Researcher: The target is a bacterial cytochrome c: MYKKIMMLTLFGLATTAVLAHSGVKNEDVMKRMKLMSAMAENTKVLGQMNKQQIPFDADLASAALRKISELSTATPDAFKSEAMDPKSKASLSIWEEFDEFTEISNKLATDASTAAASISNIEDIRPALMKTVAGCKACHSKYRN

The starting design is a 67-residue minibinder: DEKAKELAKKIMEKVGDDDEYDFEVAYMSLVWNGDEEAVEAYLNGEMTAEELLEKLEKSFFDGLPLF

Co-folded model of the target and the binder:
Amino acid sequence: MYKKIMMLTLFGLATTAVLAHSGVKNEDVMKRMKLMSAMAENTKVLGQMNKQQIPFDADLASAALRKISELSTATPDAFKSEAMDPKSKASLSIWEEFDEFTEISNKLATDASTAAASISNIEDIRPALMKTVAGCKACHSKYRN
Amino acid sequence: DEKAKELAKKIMEKVGDDDEYDFEVAYMSLVWNGDEEAVEAYLNGEMTAEELLEKLEKSFFDGLPLF
Repeated sequence: MYKKIMMLTLFGLATTAVLAHSGVKNEDVMKRMKLMSAMAENTKVLGQMNKQQIPFDADLASAALRKISELSTATPDAFKSEAMDPKSKASLSIWEEFDEFTEISNKLATDASTAAASISNIEDIRPALMKTVAGCKACHSKYRN
Repeated sequence: DEKAKELAKKIMEKVGDDDEYDFEVAYMSLVWNGDEEAVEAYLNGEMTAEELLEKLEKSFFDGLPLF
């Protein structure tokens, strides 16, 4: 079944000015979304190198992976508050299974850090990118509405 | 999800693309974001499979921050 994600983006356009729905901590939700945005941007760098849309650069790829590792390490703490907001796609199951949620985030952090240390040529990009995307899939498949 | 997987496979086949990354990103975007307008445009002949694949990758990354 298709999700109608495009209708949900209407909320994203209006959210920063009127985030105080139901008294939920809007700053906690915004922190989570900023973390995910930064992870997406760094993963995109790897994707662009993989498609040769930007030139291979071992230092740039390694820096992107280290940033992904840092952001993934920070994710469990950013989700410690059970703040909920209709604008967020985060599932309540995150807090029912917080240990498992944390393990998935830490695995991505470890995999990204390991990949960052291993980047030396363009053939290293695709495995690193696939590991990163697998981490995204593992979390979002279980904890995203 | 099964329909999204079948559509992603069909798009990859039409493009002649066998890259597992491209498949996974397209599949996940279809599952998580729906992309109904782009899919409808493709099915109506208003968009090529190549154009749809590109839009699905963009949609995947645009949707990640919504978590």

How does it sit?

Modeller: All the structures and binding outcomes here come from computation, not measurement. The binder's second helix lays Y21, M28 and W32 along the target's stretch from L129 to H140, while its D19, D22 and E24 pair with target R126, K51 and K137. Its fourth helix runs past target S37, A40 and K44, and its last residue, F67, nestles among target side chains including M36, F79, I94 and Y143.

Researcher: If the F61Y mutant were made, would it lose grip on the target?

Modeller: No, its grip is predicted to tighten, so it becomes the working design. Either ring rests against target T43 and K44. Binder P65 gains contact with target A40, but others lapse, including L66's backbone hydrogen bond to target K89. A hydroxyl may suit these polar neighbours, though the contacts don't explain the gain.

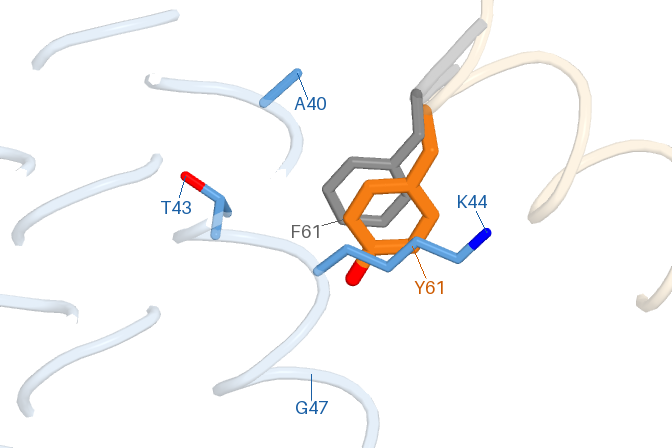
F61Y beside target A40, T43 and K44, with the old side chain gray, the new one orange and target residues blue. Each close-up shows one of several predicted models, with close polar atoms joined by dashes; some don't hold up in repeat predictions, and the text doesn't count them.

Researcher: Where does E24I+M28Q+W32E stand relative to the working design?

Modeller: Far behind in predicted binding, with no reliable placement on the target. In the working design, M28 and W32 cover target V133, C136, K137 and H140, while E24 only grazes the surface. Making that cover polar plausibly costs burial, but the mutations can't be judged separately.

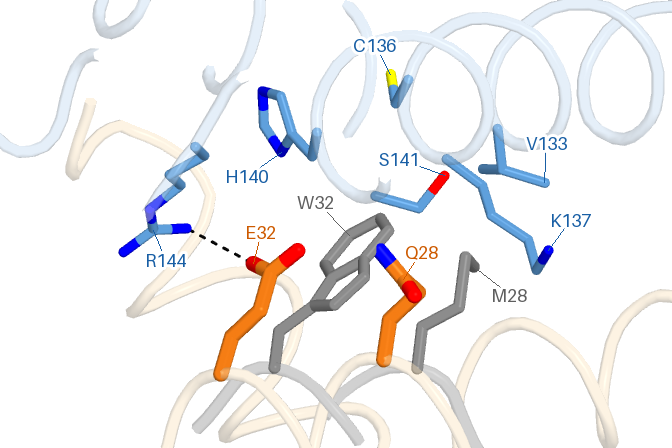
W32E and M28Q near target V133, K137 and H140.

Researcher: Briefly: E20V+D22G+L66Y and binding?

Modeller: The prediction is that it impairs it. V20 still touches target M130, but G22 cannot make the aspartate's salt bridge to target K51. Y66 hydrogen-bonds through its backbone to target K89, where leucine bonded to R144. The lost bridge is one suspect, and glycine may also loosen the second helix.

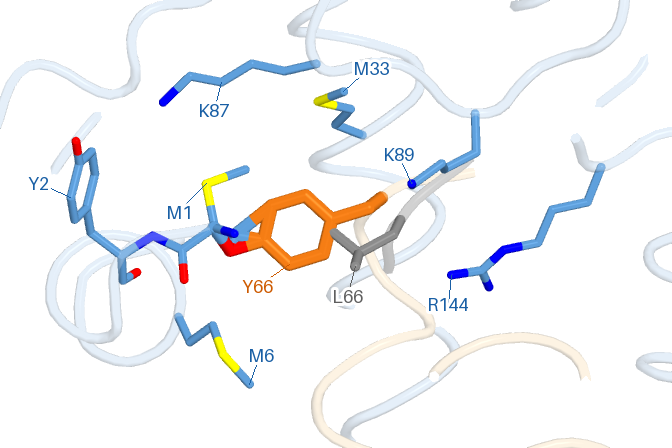
L66Y with target M33, K87, K89 and R144.

Researcher: Characterise the binding outcome of D17N.

Modeller: Predicted binding is essentially unchanged, so D17 stays. This loop aspartate only brushes target K51, and asparagine makes no lasting contact. Its charge seems to contribute little from that far out.

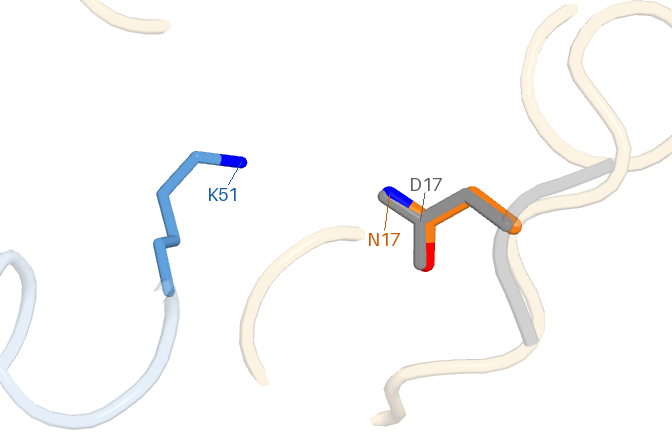
D17N near target K51.

Researcher: Should I expect D17L+W32F+G63I to leave binding intact, or change it?

Modeller: Expect a change, much for the worse, and the complex can't be modelled with confidence. Phenylalanine offers less surface than W32 spreads over target C136, K137 and H140. G63 hydrogen-bonds through its backbone to target R144, and a branched side chain might crowd that approach. Either could matter more than the peripheral D17L.

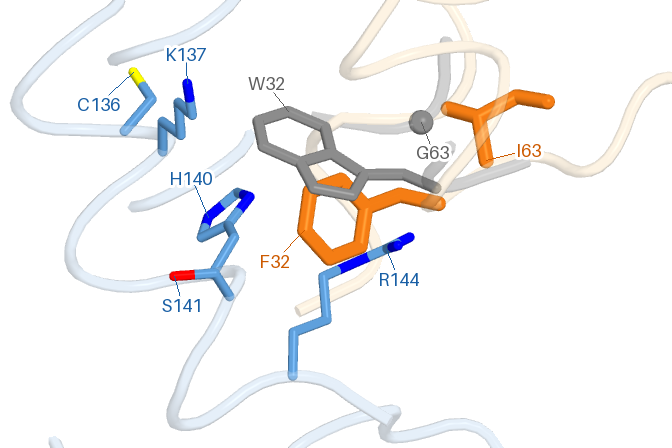
W32F and G63I near target K137, H140 and R144.

Researcher: Would D19E+Y61F+L64I lose its grip?

Modeller: Yes, the predicted grip loosens sharply, leaving no trustworthy pose. D19 reaches both target N50 and R126, an arrangement a longer acid might spoil. Y61F undoes the earlier gain, and L64I changes the shape presented to target A40. These look conservative, yet together they aren't tolerated.

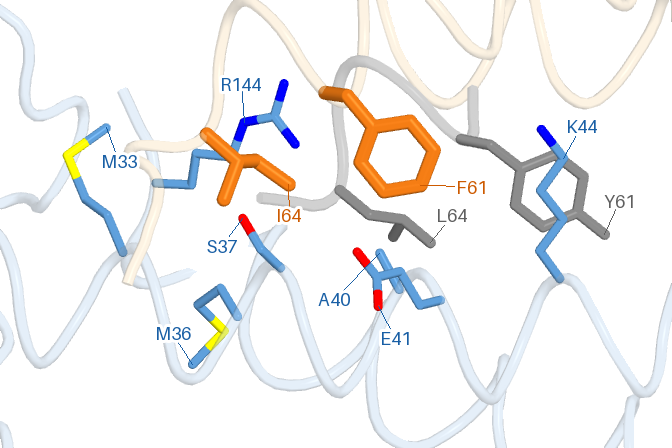
L64I and Y61F, laid onto the earlier design's pose, near target S37, A40 and K44.

Researcher: Where does E20M+M28F+N33W stand?

Modeller: It is predicted to fall far behind, and its position on the target is uncertain. E20 lies against target M130, M28 against V133 and K137, and N33 just reaches R144. The added hydrophobic bulk may simply not fit, but no individual mutation can be blamed.

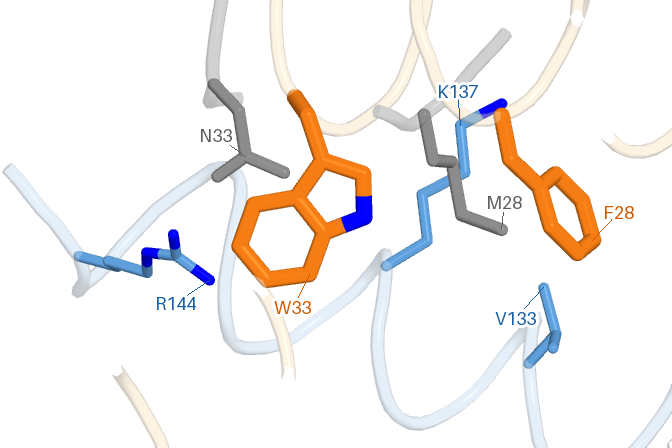
M28F and N33W, laid onto the earlier design's pose, near target V133, K137 and R144.

Researcher: And Y21H+E57D+L64I, in brief?

Modeller: It greatly impairs predicted binding, again without a dependable pose. Histidine is smaller and more polar than Y21, which sits on the target's hydrophobic L129, M130 and V133. Aspartate may be too short for E57's salt bridge to target K51. L64I recurs here, but never appears alone.

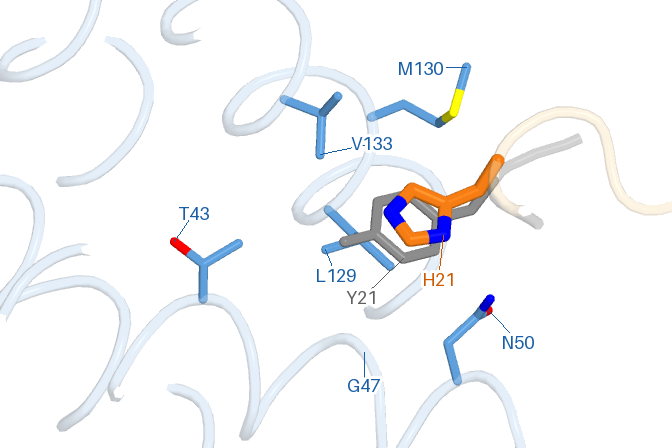
Y21H near target L129, M130 and V133.

Researcher: How would you characterise F67E?

Modeller: Impaired binding, as modelled. The phenylalanine fills a largely hydrophobic target pocket lined by M36, F79, I94, F101 and Y143. Glutamate gives up most of this, shifting toward target M33 and forming a salt bridge with target R32. That bridge apparently can't repay the loss of a buried ring.

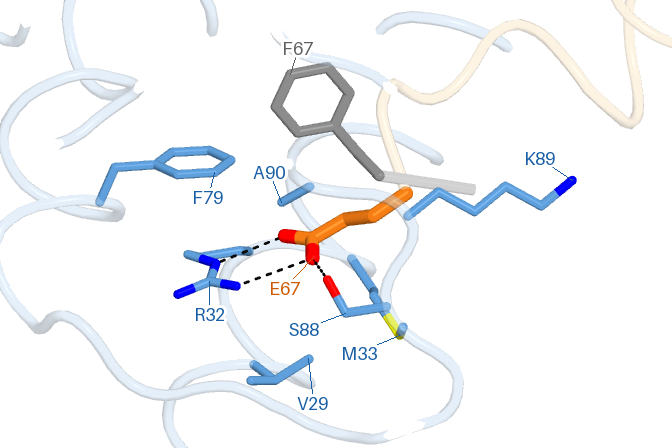
F67E with target R32, M33, F79 and S88.

Researcher: Should P65K leave binding intact, or change it?

Modeller: It should change it for the better, by the prediction, and it joins the working design. Lysine gives up proline's contact with target M36, keeps S37 and A40, and adds a salt bridge to target E41. Binder L64 now reaches target H140, and L66 regains its backbone bond to target K89. The new charge pair probably helps, as may a backbone freed of proline.

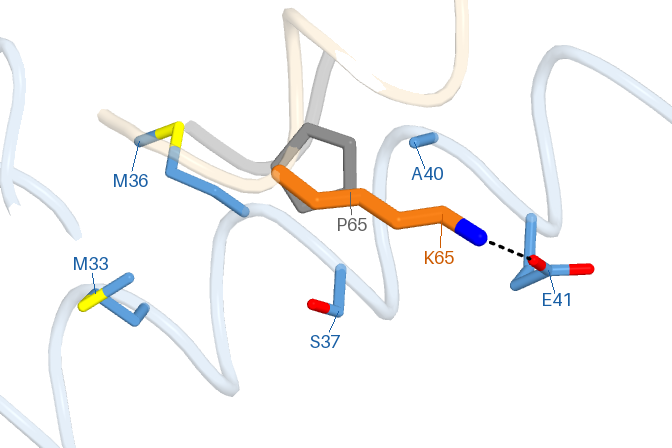
P65K beside target S37, A40 and E41.

Researcher: Would a Y21F mutant lose grip?

Modeller: Yes, it is predicted to hold less tightly. Phenylalanine keeps target L129 and V133 and adds M130, while binder L64 slips off target H140. The hydroxyl seems useful, although it has no steady hydrogen bond that would account for this.

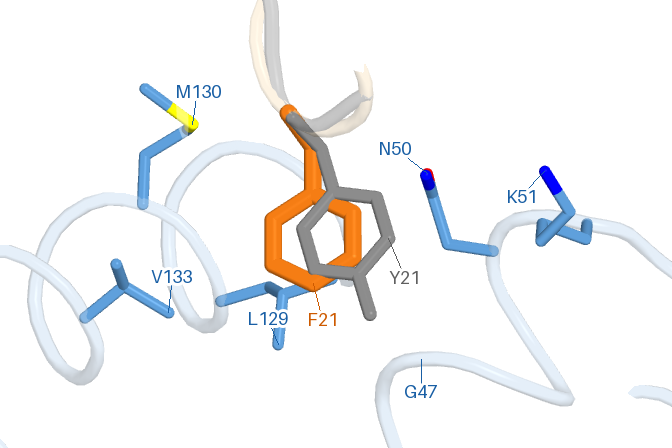
Y21F among target N50, K51, L129, M130 and V133.

Researcher: Where does K5E+E20P+L66E stand against the working design?

Modeller: Ahead in predicted binding, so all three are carried forward. E66 keeps the backbone bond to target K89 and adds a salt bridge to target R144. P20 touches target R126 as well as M130, and proline often suits the start of a helix. Position 5 stays clear of the target either way. The credit belongs to the set.

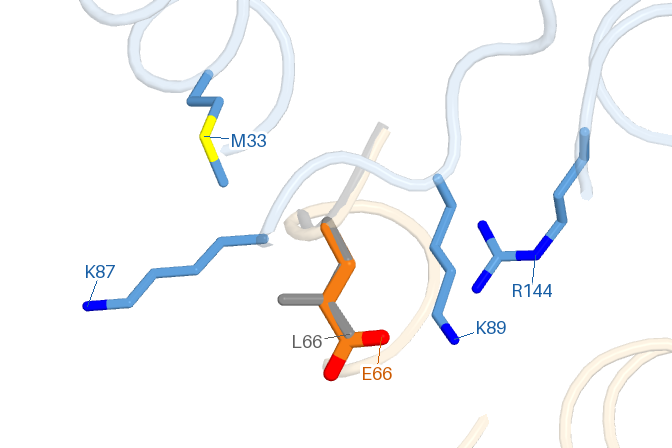
L66E near target K87, K89 and R144.

Researcher: Briefly, what does W32Y+N33F+L64M do to binding?

Modeller: It impairs it in the model. Y32 trades tryptophan's contacts with target K137, H140 and R144 for S141, and M64 lets go of target H140. F33 moves onto target H140 and R144, apparently without compensating. Binder K65 also loses its bridge to target E41.

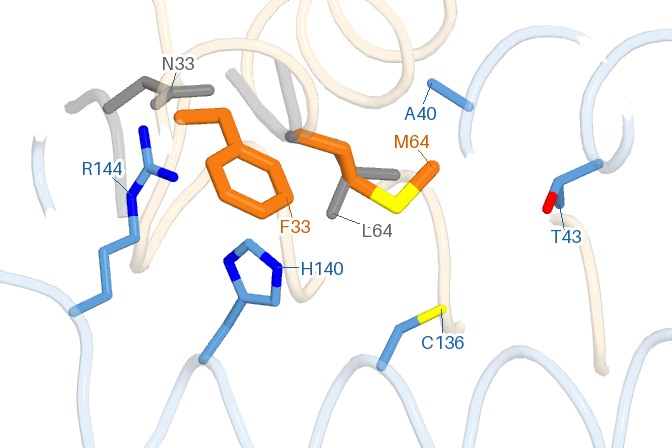
L64M and N33F near target A40, C136, H140 and R144.

Researcher: Characterise the outcome of D22L.

Modeller: Severely impaired binding is predicted. The salt bridge to target K51 disappears, and leucine finds no stable partner. Binder D19 loses its hydrogen bond to target N50, and Y21 leaves target V133. Since this mutation comes alone, it suggests that the acid anchors this end of the helix, which also fits the earlier mutant containing D22G.

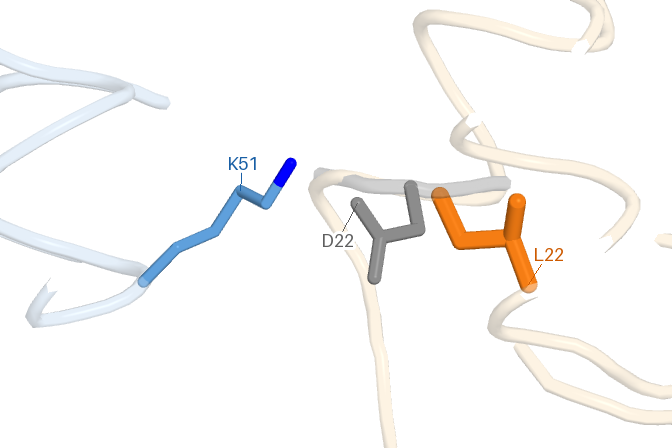
D22L beside target K51.

Researcher: Should I expect L30I to change binding?

Modeller: Expect it to stay about the same, so L30 remains. Neither side chain engages the target, although both belong to the second helix. Binder K65 comes close to the like-charged target K44, with no evident penalty.

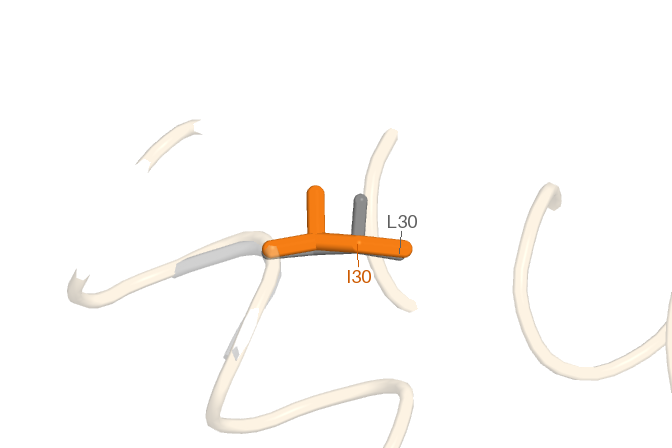
L30I, with no target residue near enough to draw.

Researcher: If W32Y+K58E+L64M were made, would its grip loosen?

Modeller: Yes, by a large predicted margin. Y32 touches target H140 and S141 and bonds to R144 through its backbone, but loses K137. M64 keeps target A40 while exchanging C136 and H140 for M39. Position 58 has no lasting target contact with either charge.

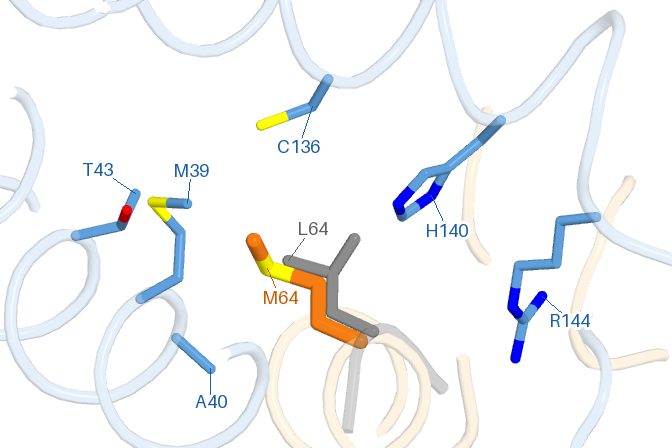
L64M near target M39, A40, C136 and H140.

Researcher: Where does K58E alone stand?

Modeller: Level with the working design in the prediction, and it isn't kept. The side chain still has no target partner. That points to W32Y and L64M as the source of the previous loss, though it can't divide the blame between them.

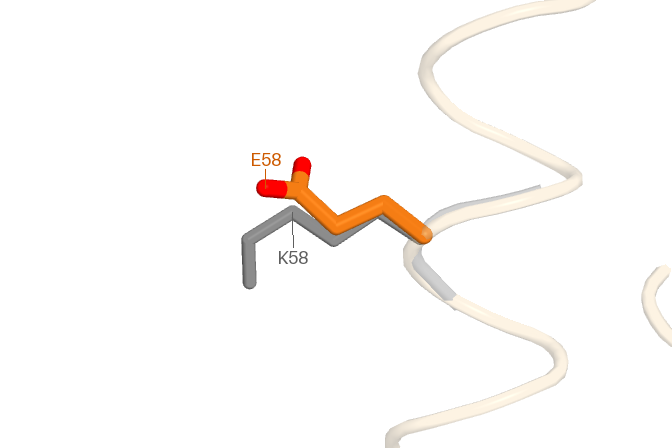
K58E, with no target residue near enough to draw.

Researcher: Briefly: D22Q+G63W+F67I and binding?

Modeller: Predicted binding is much weaker, and no convincing arrangement emerges. Glutamine removes the charge facing target K51, tryptophan adds bulk where glycine approaches target R144, and isoleucine probably underfills F67's pocket. Any of these could contribute.

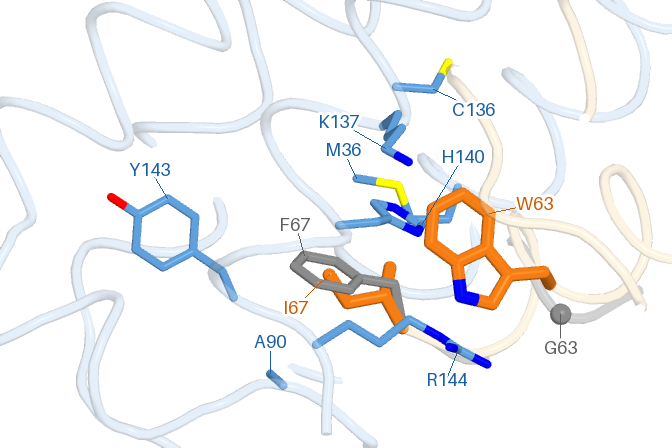
F67I and G63W near target M36, H140, Y143 and R144.

Researcher: How would you characterise L7I?

Modeller: Binding is predicted to be about the same, and L7 stays. This position in the first helix is away from the target with either residue. Binder E57's bridge to target K51 lapses without clear cost, hinting that it matters less than D22's.

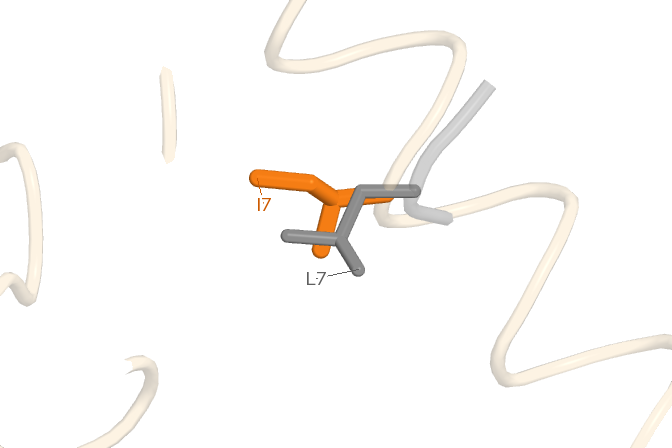
L7I, with no target residue near enough to draw.

Researcher: Which design is best overall?

Modeller: The one carrying K5E+E20P+F61Y+P65K+L66E. It is predicted to bind far better than the start, and its interface is modelled with confidence.

Its sequence is: DEKAEELAKKIMEKVGDDDPYDFEVAYMSLVWNGDEEAVEAYLNGEMTAEELLEKLEKSFYDGLKEF

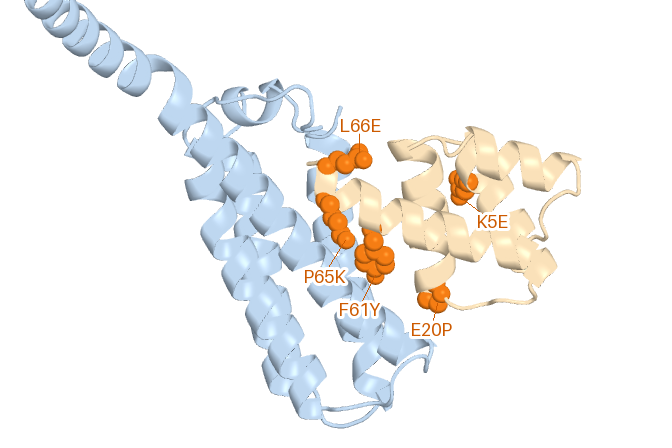
The whole final complex, with the target pale blue, the binder pale orange and side chains that differ from the start as orange spheres.

Researcher: So what does this target want from a binder?

Modeller: The predictions favor close-fitting hydrophobic contacts ringed by complementary charges. Single mutations give the firmest evidence: an aromatic F67 for the pocket around target M36, F79 and Y143, an acidic D22 facing target K51, and K65 reaching target E41. They also favor tyrosine over phenylalanine both at 21, against target L129 and V133, and at 61, against target T43 and K44.

Combined mutations lend less direct support to W32 and L64 around target H140, M28 against target K137, and a small G63 beside target R144. The same goes for D19 and P20 near target R126, and E66 paired with target R144.

The predictions argue against putting a charge in place of F67, removing the acid at 22, or reshaping several contact residues together, even conservatively. The swaps tried singly at 7, 17, 30 and 58, on the fringe or away from the target, make little predicted difference.